Mutating a nanobody against a Myxococcota carrier domain

The target was a carrier domain-containing protein from Myxococcota, possibly just one domain of it.

Target sequence: MTSASFGDAMTTYDETLQVTTEILKKHVDGDRTIRPNDHIQNDLGLDSLGVMELVADIEDRFHVTIPNDVLTDISTVEDVAKALVKLKAADQSASA

Starting nanobody, numbered sequentially along the chain: QVQLVESGGGLVQAGGSLRLSCAVSGRTFSILAAGWFRQAPGKEREFVAGINVSDGNTYVADSAKGRFTISRDNAKNSVYLQMDSLKPEDTALYYCAAVAPSRSGGQIGLLGLAYWGQGTQVTVSS

Folding the sequences together gives this model.
Amino acid sequence: MTSASFGDAMTTYDETLQVTTEILKKHVDGDRTIRPNDHIQNDLGLDSLGVMELVADIEDRFHVTIPNDVLTDISTVEDVAKALVKLKAADQSASA
Amino acid sequence: QVQLVESGGGLVQAGGSLRLSCAVSGRTFSILAAGWFRQAPGKEREFVAGINVSDGNTYVADSAKGRFTISRDNAKNSVYLQMDSLKPEDTALYYCAAVAPSRSGGQIGLLGLAYWGQGTQVTVSS
């Protein structure tokens, strides 16, 4: 992710949302359509163990550690994607 | 306020065993699930094992299956991770985490995974 690539905002956020949705499909019955505004537990039905597995799968796939206080602000699929975009941007800055 | 306190870490030789404990202190709420994550330096945090309190269902990661066992003791308000046949690759900081119901607003996202311990270090030498 570079500053020149921000003109392609679809590629960063939309890719993150797509990957997040793919990860969620492993934790949800396969026939259900996953929408960005679905609540992960209330709409998609992940139980508490599923939430723990989901966090680990996301962190592994995106190579991030989600701060615990950020986890408390996440309820929907798009909340995950938004948080990941912010974390990836911050991580790239810190690596410089 | 609810706190999770880990104990039982330490230095152990490969092939050895450790038992990690996670005690809930303070004003108790119903815990829906508890589990153990671990993180080695330079690696992503890994979910190692978890237990659903209501039905006792458990999860153990493939890297630990057959070696680690998670259990709970509701009378002691504690969750345990028995780690056998330890390998140097198991070296990490081990965190206890818990899911509890949100009181406010009725929303249950990842909000309930808000209780984390400070971590206990496990070091496995060859």

Every structure and outcome here is a model's prediction, not an experimental result.

Variant 1. Mutating Leu113 to Trp in CDR3 greatly weakened predicted affinity. The leucine had rested against the target's Met52, whereas with tryptophan the model could not place the nanobody reliably. The large ring may not have fit there.

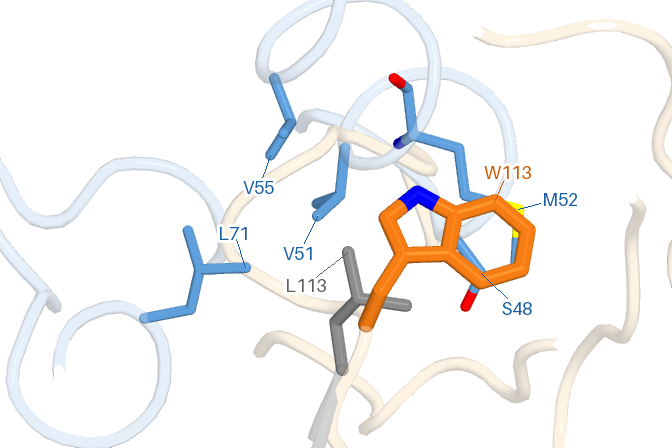
Leu113 to Trp, overlaid on the parent's pose, with the old side chain gray, the new one orange and target residues including Met52, Val55 and Leu71 blue. Each close-up shows one of several predicted models, with close polar atoms joined by dashes; the description keeps to bonds found in a majority of the models.

Variant 2. Next to the parent sequence, the Gly35 to Tyr variant was predicted to bind about equally well. This CDR1 glycine had only grazed the target's Met52. Tyrosine lay against Ser48, Leu49 and Met52 and hydrogen-bonded to the Leu49 backbone, but the nanobody's Ala33 and Val99 lost hold of Ser48. Gains and losses may have cancelled, and the glycine stayed.

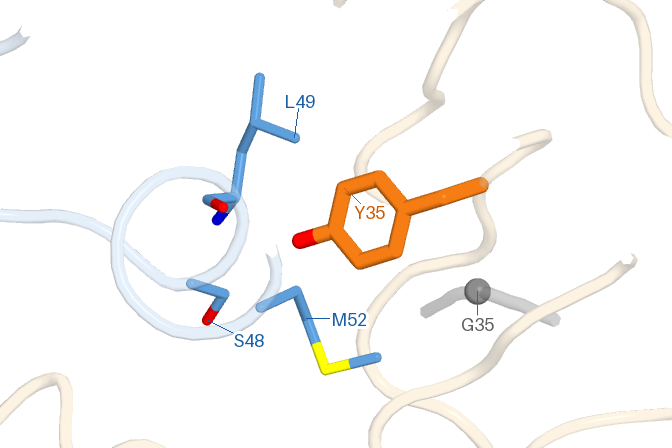
Gly35 to Tyr, with the target's Ser48, Leu49 and Met52.

Variant 3. Gly50 to Lys, in CDR2, appeared unfavorable to modelled binding. The glycine had sat just within reach of the target's Leu49, and lysine left no dependable pose. A long, charged side chain may have been hard to house beside that leucine.

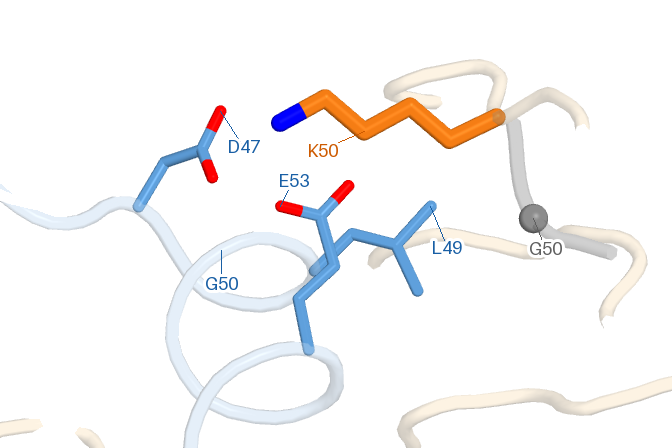
Gly50 to Lys, with the target's Asp47, Leu49 and Glu53.

Variant 4. Leu113 to Glu improved predicted affinity, and this became the parent sequence. Where leucine had met the target's Met52, glutamate lay against Asn68 and Thr72, and the nanobody's Ser102 also reached Thr72. Those polar neighbors plausibly suited glutamate better than a hydrophobic side chain.

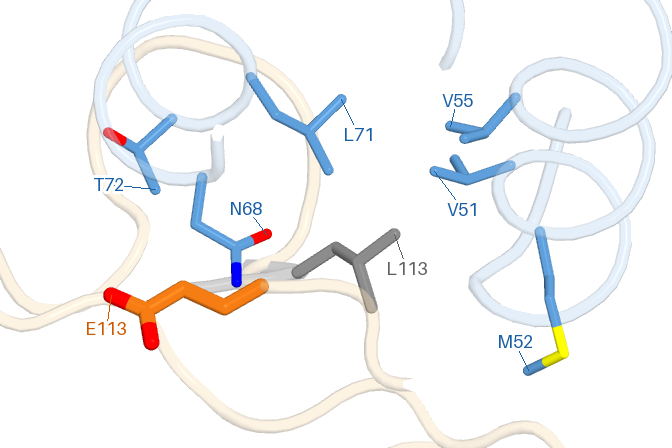
Leu113 to Glu, with the target's Met52, Asn68 and Thr72.

Variant 5. With Asn52 to His in CDR2 and Gly109 to Asp in CDR3, the nanobody was predicted to bind far worse than the parent sequence. Asn52 had hydrogen-bonded to the target's Asp47 and the backbone of Leu49, while Gly109 had skimmed Gln41, Ile74 and Ser75. No reliable pose remained, and this pair alone could not show which mutation was responsible.

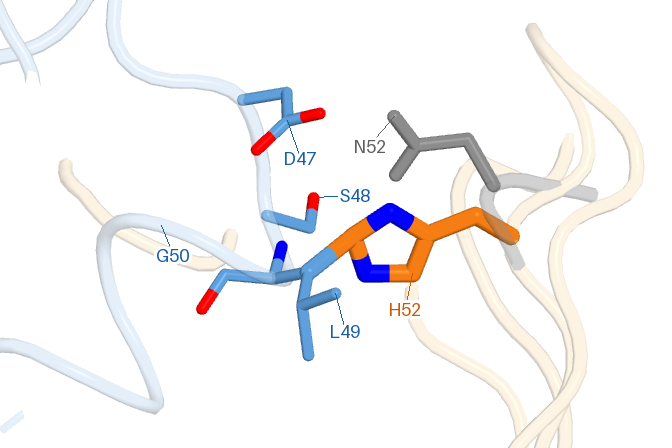
Asn52 to His, with the target's Asp47, Ser48 and Leu49.

Variant 6. Gly109 to Phe and Leu111 to Tyr, both in CDR3, seemed strongly unfavorable to computed binding. Phe109 made a backbone hydrogen bond to the target's Gln41, while position 111 traded its contact with Gln41 for one with Val51. These modest changes did not explain so large a drop.

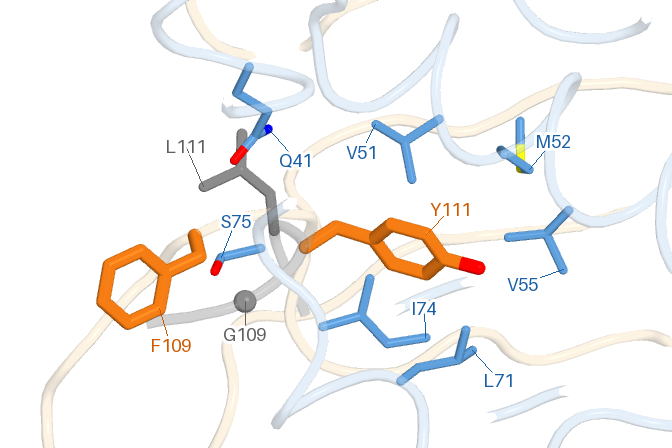
Leu111 to Tyr and Gly109 to Phe, with the target's Gln41, Val51, Ile74 and Ser75.

Variant 7. Ala97 to Ile with Glu113 to Leu, again in CDR3, sharply lowered predicted affinity. Isoleucine touched the target's Met52 as alanine had. The restored leucine kept Asn68 but not Thr72, and the nanobody's Leu111 left Gln41. Undoing variant 4 probably contributed, though the isoleucine's share was unknown.

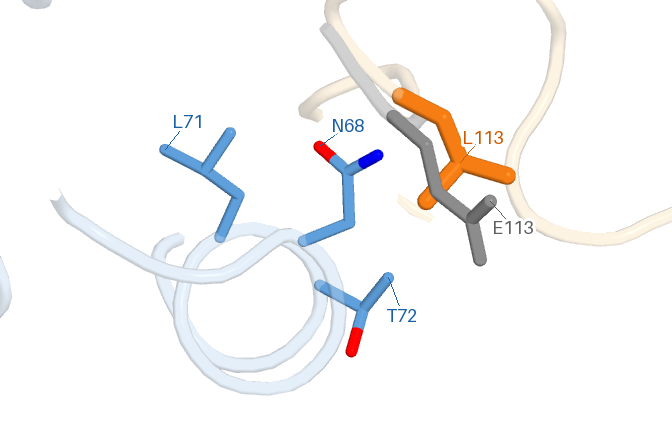
Glu113 to Leu, with the target's Asn68, Leu71 and Thr72.

Variant 8. The CDR3 variant combining Gly109 to Tyr and Ala114 to Leu was predicted to bind better than the parent sequence, and replaced it. Leu114 kept alanine's backbone hydrogen bond to the target's Asn68 and added hydrophobic contact with Met52 and Val55. Tyr109 found no lasting partner, and the nanobody's Ser102 slipped off Thr72. Covering that nonpolar patch was a plausible source of the gain, but neither mutation was tried alone.

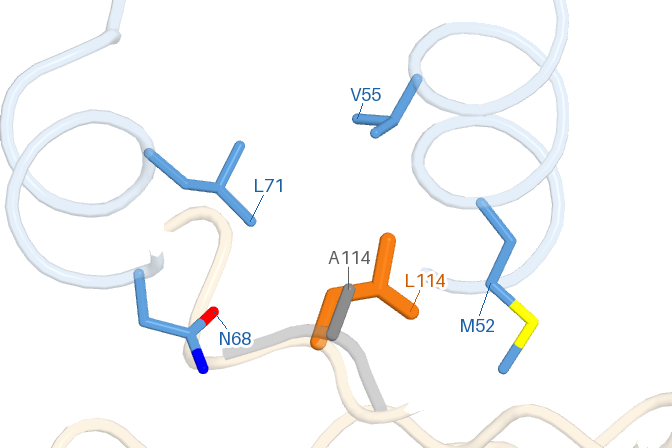
Ala114 to Leu, with the target's Met52, Val55 and Asn68.

Variant 9. Leu111 to Glu looked highly unfavorable to modelled binding. The leucine had nestled among the target's Gln41, Val51, Leu71 and Ile74, and glutamate held on to none of them. The pose shifted, pulling the nanobody's Ala33 off Ser48 and Leu49, and its Phe37 off Ala56. Burying a charge in this mostly hydrophobic site was probably too costly.

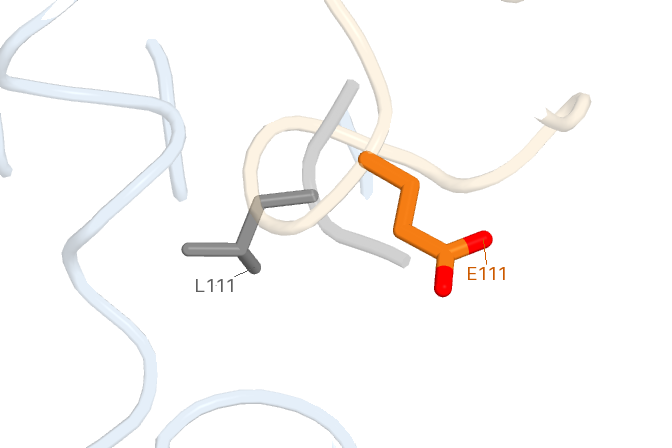
Leu111 to Glu, with the parent overlaid on the new pose and no target residue near enough to draw.

Variant 10. Gly50 to Ile cut predicted affinity steeply. As with lysine, the glycine's light touch on the target's Leu49 gave way to an uncertain pose. Since both a charged and a hydrophobic replacement fared poorly, lack of room was the likeliest reason.

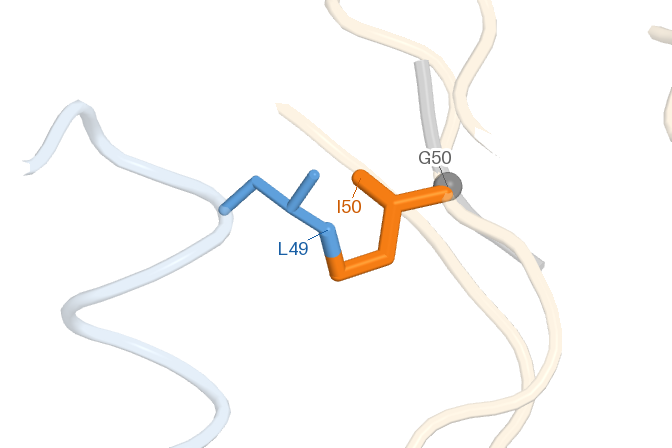
Gly50 to Ile, with the target's Leu49.

Variant 11. With Leu32 to Asp in CDR1 and Tyr59 to Trp in CDR2, the nanobody was expected to bind about as well as the parent sequence, which was retained. Position 32 only brushed the target's Ser48 either way, and tryptophan met Leu49 more loosely than tyrosine had. Both positions may have been peripheral enough to tolerate change.

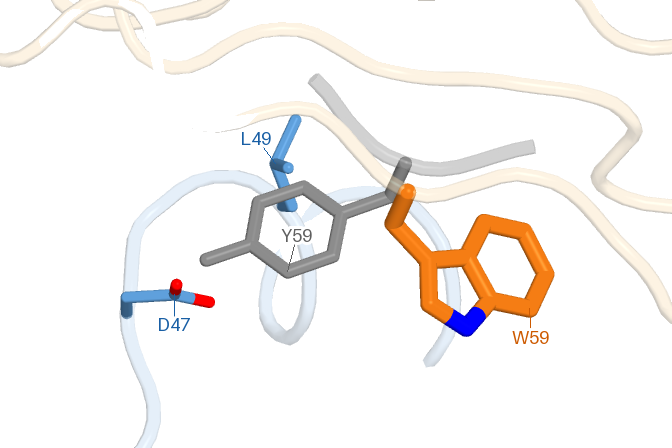
Tyr59 to Trp, with the target's Asp47 and Leu49.

Variant 12. Ala33 to Gln, in CDR1, appeared very unfavorable to predicted binding. Glutamine kept alanine's contacts with the target's Ser48 and Leu49 and even hydrogen-bonded to Ser48, while the nanobody's Leu114 reached Leu71. However, its Asn52 lost the hydrogen bond to Asp47. The longer side chain may have disturbed a more valuable interaction than it added.

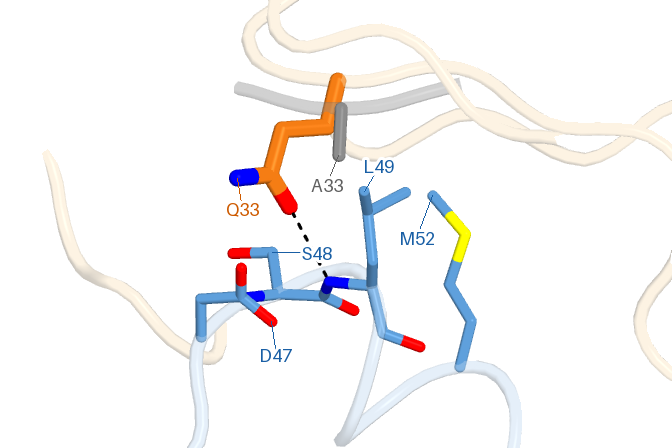
Ala33 to Gln, with the target's Asp47, Ser48 and Leu49.

Variant 13. Ala34 to Leu, in CDR1, raised predicted affinity and joined the parent sequence. Both side chains made only glancing contact with the target's Leu49 and Met52. Farther off, the nanobody's Ser102 regained Thr72 and its Tyr109 settled against Asn42. The effect may have been indirect, since the local contacts did not account for it.

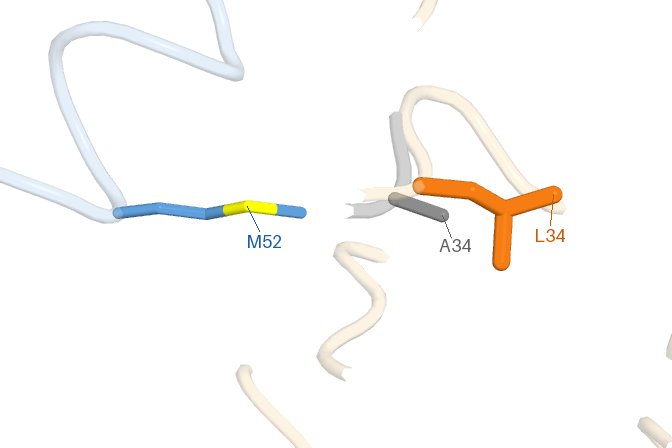
Ala34 to Leu, with the target's Met52.

Variant 14. The variant with only Asn52 to His was predicted to bind far worse than the parent sequence. Asparagine had hydrogen-bonded to the target's Asp47 and leaned on Leu49, while histidine gave no trustworthy pose. Its ring probably could not reproduce the small amide's geometry, which could also have sufficed to explain variant 5.

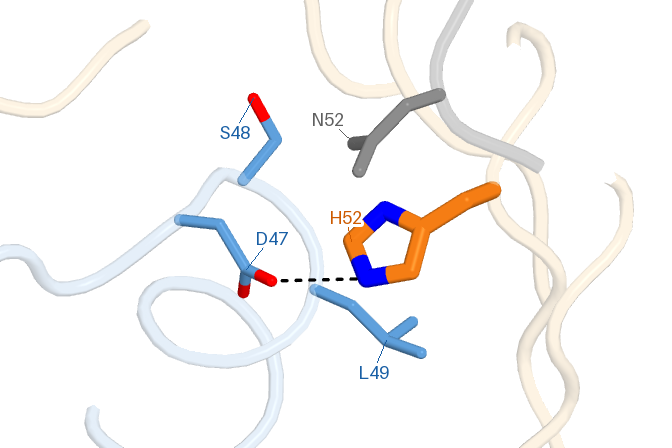
Asn52 to His, with the target's Asp47, Ser48 and Leu49.

Variant 15. Gly35 to Asp together with Leu114 to Ile seemed highly unfavorable to computed binding. Gly35 had lain near the target's Met52, and Leu114 had covered Met52 and Val55, but the variant could not be placed with confidence. A charge beside the methionine, isoleucine's different branching, or both could have been responsible.

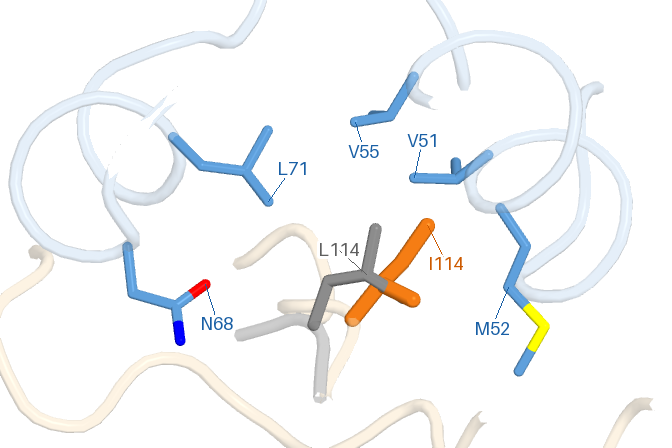
Leu114 to Ile, overlaid on the parent's pose, with the target's Met52, Val55 and Asn68.

Variant 16. Val99 to Leu and Gln107 to Asn, both in CDR3, improved predicted affinity and were carried forward. Leu99 kept valine's contacts with the target's Ser48 and Met52 and extended to Val51. Asn107 just reached Ser75, where glutamine had had no steady partner. The nanobody's Ser102 and the backbone of its Arg103 gained hydrogen bonds to Thr72, although its Ala97 left Met52 and its Leu111 left Leu71. The loop may have been better seated, but the credit could not be divided.

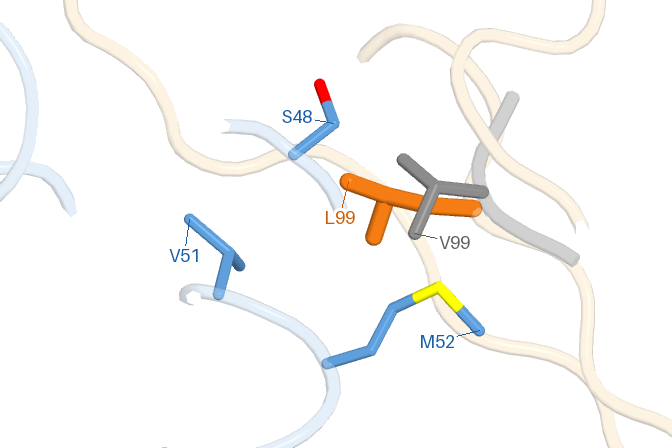
Val99 to Leu, with the target's Ser48, Val51 and Met52.

Variant 17. Next to the parent sequence, the Leu114 to Ser variant was predicted to bind far worse. Leucine had covered the target's Met52 and Val55, with its backbone bonded to Asn68, and serine left no convincing pose. Alanine had supported a pose earlier, so serine's polarity beside this nonpolar patch may have mattered as well as its size.

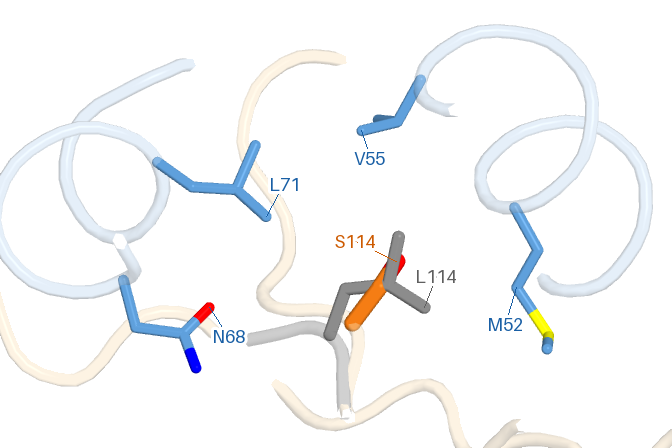
Leu114 to Ser, overlaid on the parent's pose, with the target's Met52, Val55 and Asn68.

The best design overall was variant 16, which had a confidently modelled interface and was predicted to bind far better than the start. It carried Ala34 to Leu, Val99 to Leu, Gln107 to Asn, Gly109 to Tyr, Leu113 to Glu and Ala114 to Leu.

Final sequence: QVQLVESGGGLVQAGGSLRLSCAVSGRTFSILALGWFRQAPGKEREFVAGINVSDGNTYVADSAKGRFTISRDNAKNSVYLQMDSLKPEDTALYYCAALAPSRSGGNIYLLGELYWGQGTQVTVSS

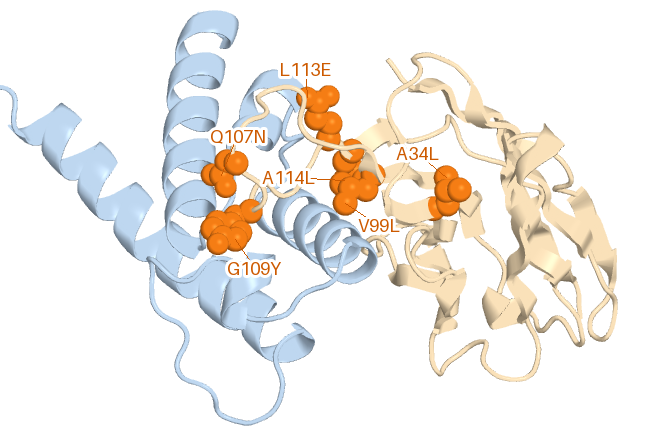
The final complex, with the target pale blue, the nanobody pale orange and the side chains that differ from the start as orange spheres.

Against this target, the predictions favored hydrophobic cover for Val51, Met52, Val55 and Ile74, supplied by the nanobody's leucines at 99, 111 and 114. Around the target's Asn68 and Thr72 they favored polar partners, with Glu113 and Ser102 both hydrogen-bonding to Thr72 in the final model. Near the target's Asp47, Ser48 and Leu49 they favored small residues: the nanobody's Ala33, Gly50 and Asn52, whose amide bonded to Asp47. The unmutated framework completed the interface, with Phe37 against the target's Met52, Glu53 and Ala56, and Arg45 forming salt bridges with Glu59 and Asp60.

The predictions argued against glutamate at nanobody position 111, serine at 114, tryptophan at 113, and larger side chains at 33, 50 and 52. Extra contacts alone did not ensure better predicted binding, since both Tyr35 and Gln33 added a hydrogen bond while existing interactions were lost.